Interviewer: How does a small helical binder hold a site made mostly of hydrophobic side chains, with few polar groups to steer it?

Designer: Such a surface generally calls for a close match in shape, so that water is excluded without crowding. Here it spans helices, strands and loops of V-type ATP synthase subunit F from Planctomycetota. All structures and effects on binding are computational judgments from a prediction model's scoring of the interface, not measurements.

Interviewer: The target sequence is: MEGKAAVLGSADFVMPFAALGLDTFPTESDAEQVQENATSILKQKYALVVVAENIARSAQVVFETTQKKATPCVVVVPFTTEPEGIATESLGTMLRMATGINILKN

The starting minibinder, 73 residues long, is: SLAILRWYREVLKQILKIFFPGDPEALEFFEKKADEIFDEVEEEVEENPSPEAELKLTLQGMIEFVSFYLKNQ

Predicted complex (target, then binder):
């Protein structure tokens, strides 16, 4: 795959990807901010966009305009905020989201 | 168990394909190192199995890979 990659999600979610040197778009979870960032991502012509699941529904409003195109490839990573209010530890929230991810191991 | 680790590992491999289009030797070199790091993370998670430990150890593995990548690219 040629091109560049963008990562959209909370600051904690994007941090390891930013460390790799990827273009990251840290966002609060409100739909307006998510959609502003998603629109900016589309204008910049990325080959891959990695999106945190907890904001994916808001981002889909923007990214659905690309469903018939070969790029960008939009990959949603399971990431959900626990509704029971385990609110003080973002790492715990990310772990809860990711426990449902079935990632292949060779 | 290990869903977070597996997801980061797979996404990292997809990112490496973006970094090295048409250079299978470089891709294999960095994928092998990523696998070595995340195999070790998996062992550590299994010794200390908690969701918080898995994410923390996975992020440490990502940072270790980033350090390796910057020194070798």
């Amino acid at each position: 795959m040629e091109g560049k990659a963008a990562v959209l999600g909370s600051a904690d979610f994007v941090m390891p990807f930013a460390a790799l040197g990827l273009d990251t778009f840290p966002t609060e979870s409100d739909a307006e901010q998510v959609q502003e960032n998603a629109t900016s991502i589309l204008k910049q012509k990325y080959a891959l966009v990695v999106v945190a699941e907890n904001i994916a529904r808001s981002a889909q409003v923007v990214f659905e305009t690309t469903q018939k195109k070969a790029t960008p490839c939009v990959v949603v990573v399971p990431f959900t905020t626990e509704p029971e209010g385990i609110a003080t530890e973002s790492l715990g929230t990310m772990l809860r989201m990711a426990t449902g991810i079935n990632i292949l191991k060779n | 168990s290990l869903a977070i680790l597996r997801w980061y590992r797979e996404v990292l491999k997809q990112i490496l394909k973006i970094f090295f289009p048409g250079d299978p030797e470089a891709l294999e070199f960095f994928e092998k190192k990523a696998d070595e790091i995340f195999d070790e993370v998996e062992e550590e998670v299994e010794e200390n199995p908690s969701p918080e430990a898995e994410l923390k150890l996975t992020l440490q593995g990502m940072i270790e890979f980033v350090s390796f990548y910057l020194k070798n690219q």

How do they meet?

Designer: Through binder helices 1 and 3. On helix 1, V11 sits against target V50 and V77, and I15 against target F17 and L22. Helix 3 covers target P16, A19, L20 and L91. Each variant is compared with the best design so far, called the reference, and every edit is in the binder.

Interviewer: What does R9A+E52D do, in helices 1 and 3?

Designer: It ranks far lower. Neither original residue has a steady target partner, yet the variant cannot be placed reliably. The contacts do not explain the loss.

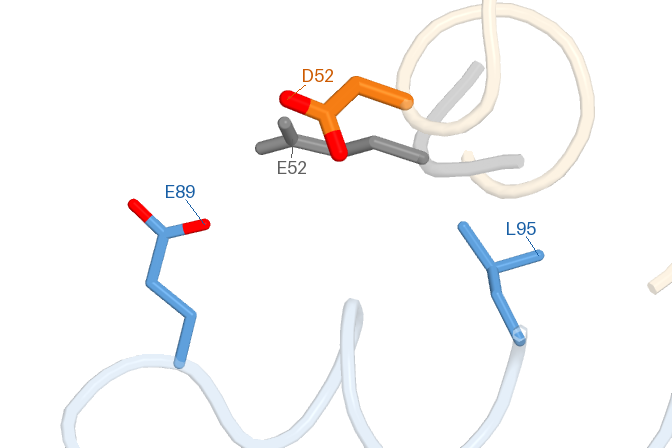
E52D near target E89 and L95, with the old side chain gray, the new one orange and target residues blue. The close-ups each come from a single predicted structure, whose polar contacts are dashed; some don't hold up in repeat predictions, and the text doesn't count them.

Interviewer: And P51A, in helix 3?

Designer: It is inferior by the score. Binder P51 has no lasting contact with the target, and with alanine the docking becomes uncertain. Proline restricts the backbone, so its role may be to shape the binder itself.

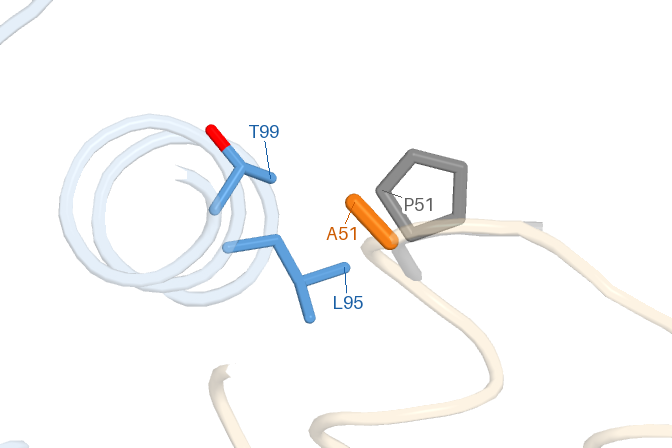
P51A with target L95 and T99.

Interviewer: How about F19L+I63M+S67A?

Designer: That ranks higher and becomes the reference. In helix 3, M63 reaches target P16 where isoleucine had no steady partner, and binder E52 picks up target P83. In helix 1, F19 rested on target L22, whereas leucine only grazes target L20 and L22. Position 67 stays disengaged. Flexible methionine may fit against the proline ring, though its share is not isolated.

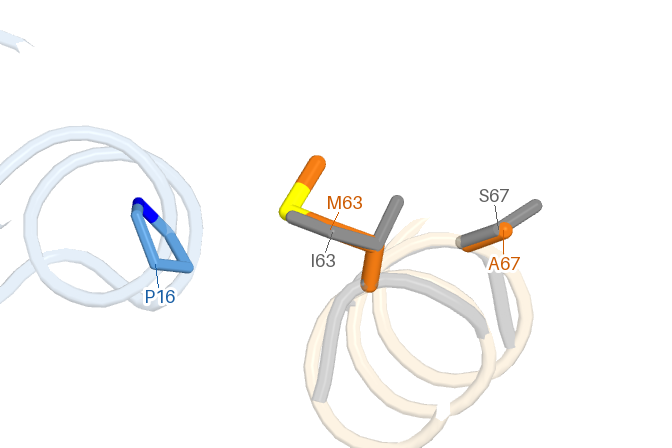
I63M and S67A with target P16.

Interviewer: What happens with I4K+Y8D+P51F?

Designer: It is expected to reduce affinity sharply, and no dependable complex emerges. In the reference, binder I4 lies on target P78, while binder Y8 meets target V77 and hydrogen-bonds to the P78 backbone. Charges probably suit that patch poorly, but the noncontacting binder P51 is also replaced.

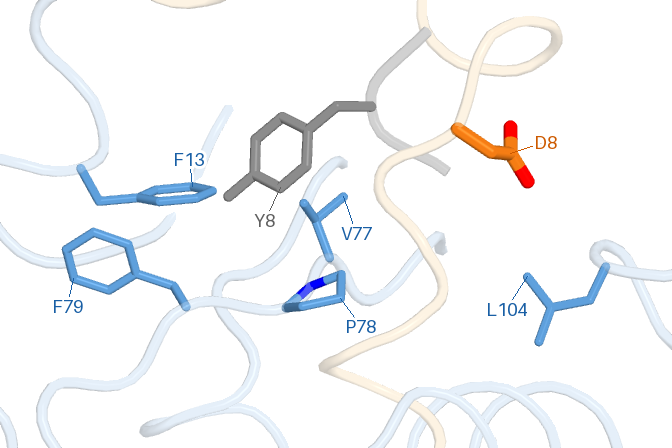
Y8D among target F13, V77, P78 and F79.

Interviewer: And V11L+L12F+L70D?

Designer: This variant ranks much lower. Leucine at 11 keeps target V50 but loses V77, and binder W7 comes off target P78. Binder F12 settles on target L20, which L12 only brushed, while D70 gives up a faint contact with target A19. The longer side chain at 11 may displace helix 1.

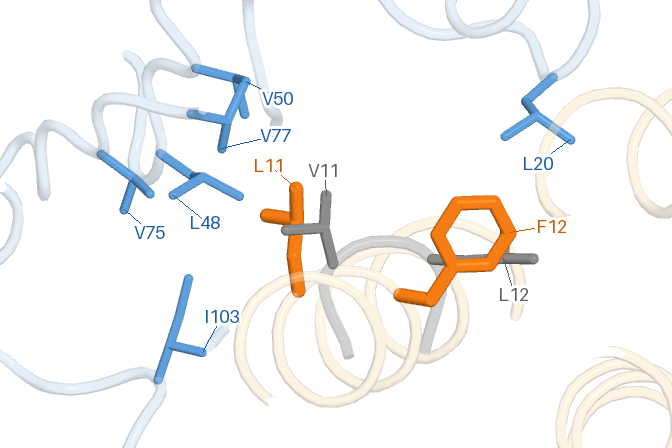
V11L and L12F with target L20, V50 and V77.

Interviewer: What about Y8M alone?

Designer: It is far inferior by the score. Tyrosine's packing on target V77 and hydrogen bond to target P78 give way to an uncertain placement. Methionine is hydrophobic too, so that property alone seems insufficient here.

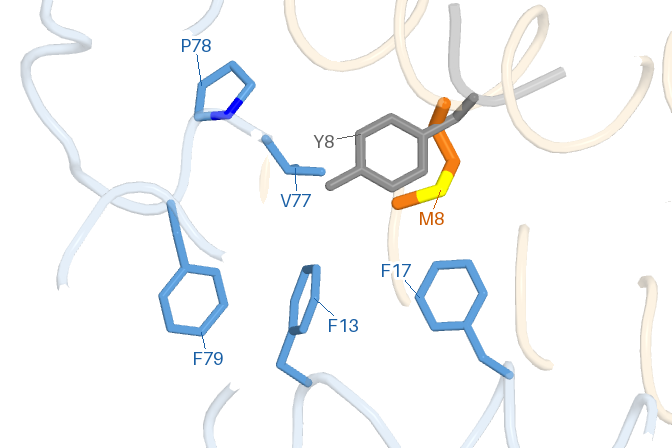
Y8M with target F13, F17, V77 and P78.

Interviewer: How does I18F+E52K+L59V fare?

Designer: It ranks far lower, with no trustworthy arrangement of the chains. Binder I18 had nestled among target M1, K4, A5 and L48, where a rigid ring might be too bulky. The other edits could matter too, since binder E52 met target P83 and binder L59 skimmed target F79.

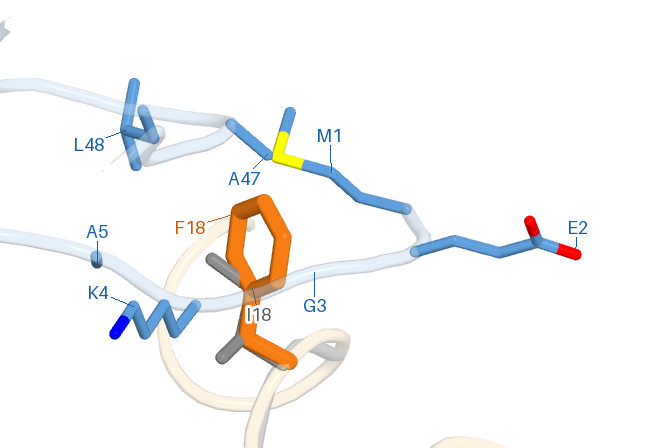
I18F with target M1, K4, A5 and L48.

Interviewer: And L12G+I15V+F65W?

Designer: Predicted affinity falls steeply, and the binder's position is unresolved. Previously, I15 lay against target F17 and L22, while F65 and, lightly, L12 touched target L20. Glycine may destabilize helix 1, valine may fall short, and tryptophan may crowd the interface.

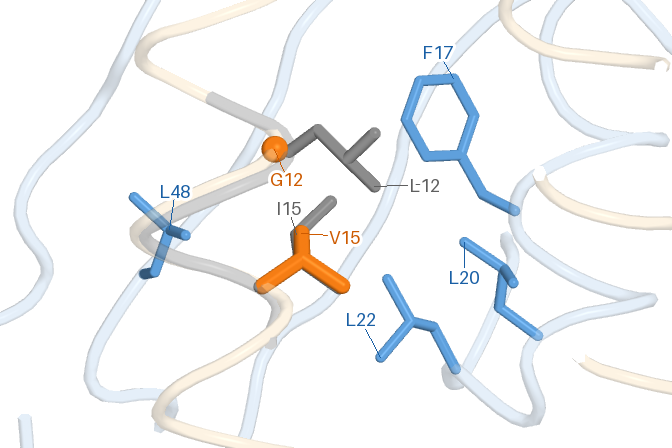
I15V and L12G with target F17, L20 and L22.

Interviewer: What comes of Y8H+E52Q?

Designer: It is superior by the score, so both edits carry forward. Histidine keeps target V77 and adds F13, though the backbone hydrogen bond disappears. Glutamine lets go of target P83. Elsewhere, binder V11 gains target F17 and binder M62 gains target P16, suggesting a small reseating that either edit could cause.

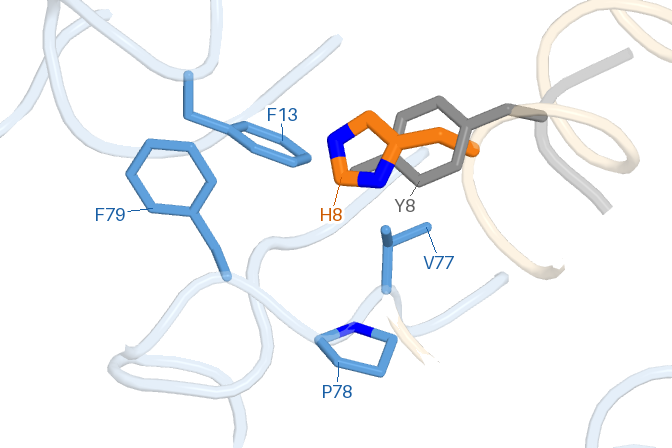
Y8H with target F13, V77 and P78.

Interviewer: And A3E+V11L, both in helix 1?

Designer: That ranks far below the reference. Binder E3 leans on target P78, which alanine hardly reached, but L11 loses target V77 while keeping F17 and V50. Binder W7 and H8 lose target V75 and V77, respectively. Both variants with leucine at 11 disturb neighboring contacts, which suggests a space sized for valine.

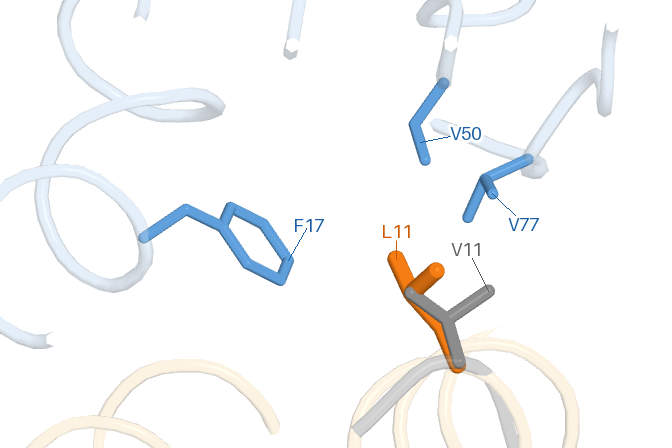
V11L with target F17, V50 and V77.

Interviewer: What does H8S+E10D+I15R give?

Designer: A large expected reduction in affinity, and no credible docking. Serine removes the ring that met target F13 and V77, and arginine brings charge to where isoleucine met target F17 and L22. Either could be costly. Binder E10 had no consistent partner.

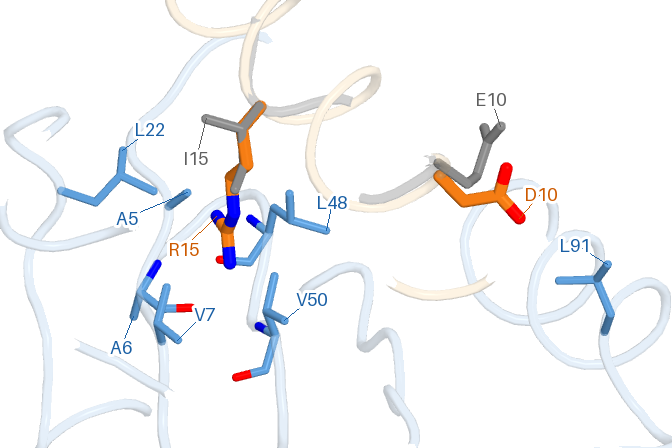
I15R and E10D with target L22, L48 and V50.

Interviewer: How about W7K+Q14L?

Designer: It is expected to enhance affinity and becomes the reference. Binder L14 rests on target L48, whereas glutamine only brushed target L48 and V75. Position 7 trades target V75 for V77 and keeps P78, plausibly using lysine's hydrocarbon stem. Binder I18 gains target K4, while binder V11 and V66 lose target F17 and A19, respectively. Matching leucine to a hydrophobic strand may help, but the edits are not separated.

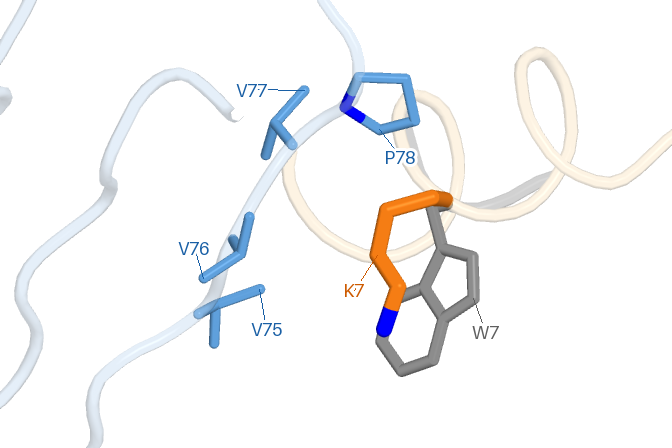
W7K along target V75, V76, V77 and P78.

Interviewer: And H8R by itself?

Designer: It ranks much lower. In this reference, histidine touches target V77 and hydrogen-bonds to the target P78 backbone; with arginine, no clear complex forms. Arginine can donate hydrogen bonds too, so its charge or lack of a ring is the likelier problem.

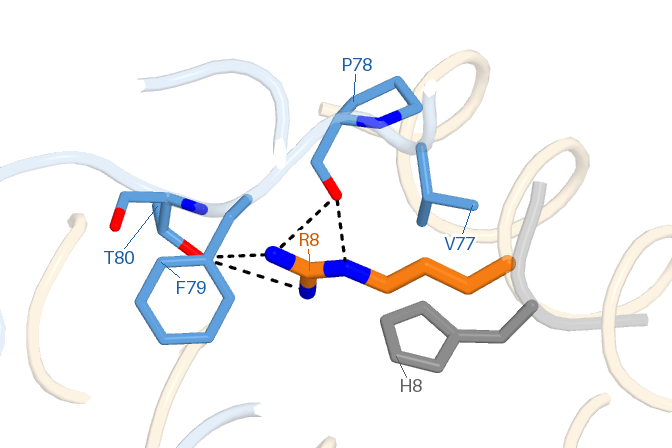
H8R with target V77, P78, F79 and T80.

Interviewer: What follows from I18G+L19M?

Designer: The pair is markedly inferior by the score. Glycine forfeits isoleucine's contacts with target M1, K4 and L48. Position 19, formerly grazing target L20 and L22, now grazes only L20. Binder V66 regains target A19, apparently too little to offset the missing side chain at 18.

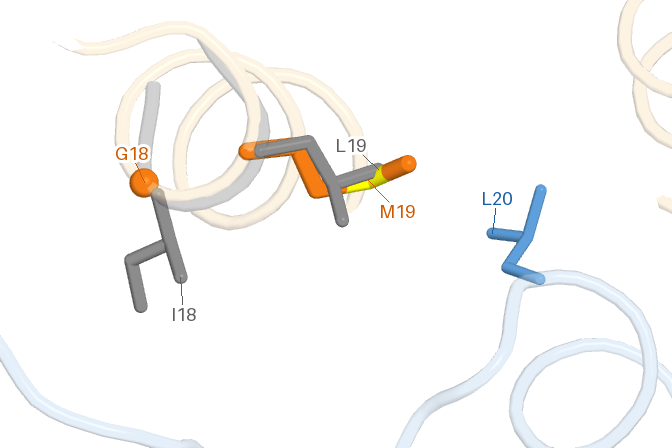
I18G and L19M with target L20.

Interviewer: And H8W+I18V+L19R?

Designer: It ranks about level, so the reference stays. Tryptophan keeps target V77 and the backbone hydrogen bond, adding target F13 and F17. Valine retains target K4 and L48 but not M1, arginine sits more firmly on target L22 than leucine did, and binder K7 loses target V77. Gains and losses may cancel.

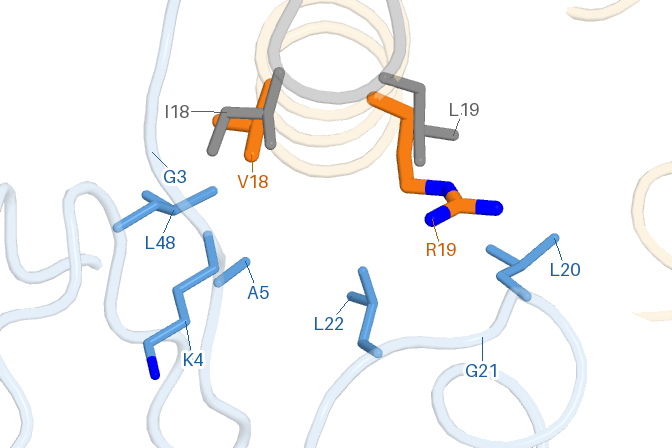
I18V and L19R with target K4, L22 and L48.

Interviewer: What about K7T+Q52K?

Designer: Expected affinity is essentially unchanged, and neither edit is kept. Threonine covers target V77 and P78 as lysine did, so position 7 seems tolerant. Position 52 exchanges a light touch on target P83 for contact with target E82, without evident benefit from the opposite charges.

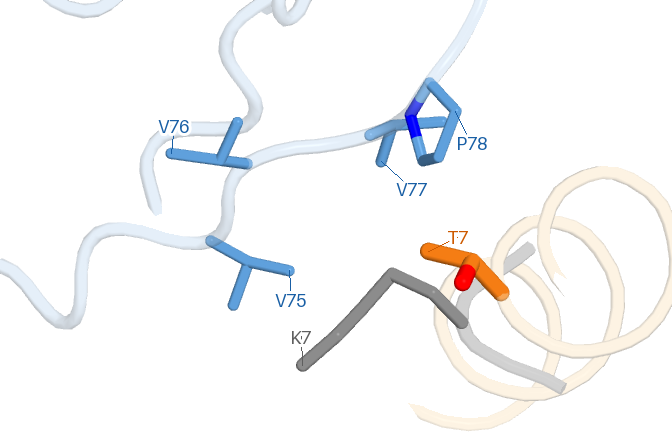
K7T beside target V77 and P78.

Interviewer: How does I4L+L55A+V66I compare?

Designer: It ranks far lower. Position 4 still meets target P78, and I66 adds target L95 to valine's P16 and L20. However, A55 drops faint contacts with target P78, F79 and T80, while binder Q60 and F65 lose target M94 and L20, respectively. Shrinking one side chain and enlarging another may tilt helix 3.

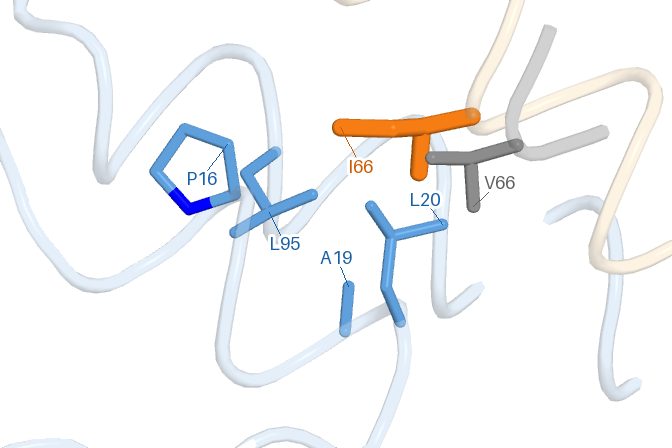
V66I among target P16, A19, L20 and L95.

Interviewer: And H8Y?

Designer: It ranks higher and is carried forward. Tyrosine preserves histidine's contact with target V77 and its bond to the target P78 backbone, and also presses against that proline. The larger ring probably fills the space better. Histidine's earlier advance may therefore have come from E52Q, or depended on neighbors that have since changed.

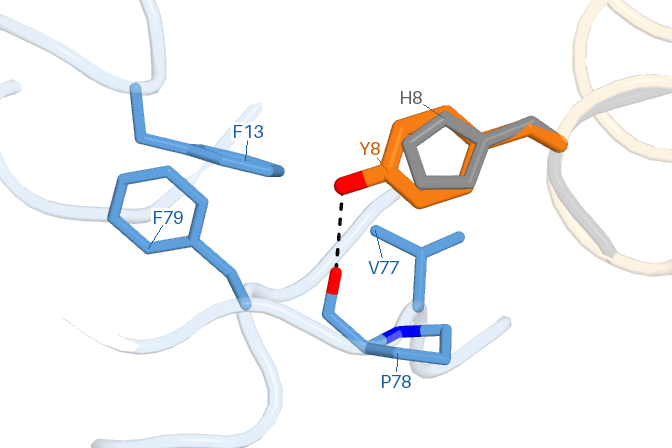
H8Y with target F13, V77, P78 and F79.

Interviewer: What does V11E+I18L+Y69H do?

Designer: It is expected to reduce affinity greatly, and the binder finds no convincing placement. V11 sat among target V50, V75 and V77, where burying a carboxylate should be expensive. The other edits may contribute, as binder I18 met target M1, K4, A5 and L48, and binder Y69 met target L20.

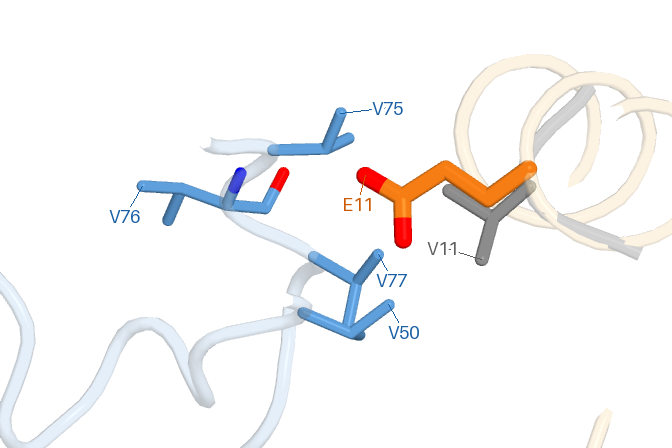
V11E facing target V50, V75 and V77.

Interviewer: Which design stands highest overall?

Designer: The one carrying W7K+Q14L+F19L+E52Q+I63M+S67A, with position 8 back at tyrosine. It ranks far above the start, and its interface is confidently predicted.

Its sequence is: SLAILRKYREVLKLILKILFPGDPEALEFFEKKADEIFDEVEEEVEENPSPQAELKLTLQGMMEFVAFYLKNQ

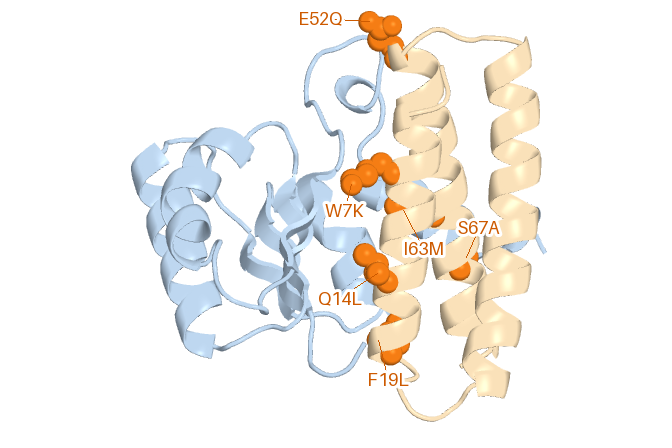
The final complex, with the target pale blue, the binder pale orange and side chains that differ from the start as orange spheres.

Interviewer: So what does this target want from a binder?

Designer: The predictions favor two closely fitted, mostly hydrophobic helix faces. On helix 1, they favor a ring at 8 that can hydrogen-bond to the target P78 backbone, with tyrosine ahead of histidine. They also favor valine at 11 against the target's strand valines, and aliphatic side chains at 14, 15 and 18, over target L48, F17 and L22. Position 7 accepts lysine or threonine.

On helix 3, the favored design puts L55 and L59 on target I86, M62 on target F17, and M63 against target P16, M94 and L95. Binder F65, V66 and Y69 surround target L20.

Single edits argue against methionine or arginine at 8, and against alanine in place of binder P51. Combined edits suggest, less firmly, avoiding charge at 4, 11 or 15, leucine at 11, and glycine within helix 1. An added contact is best judged by whether its neighbors keep theirs.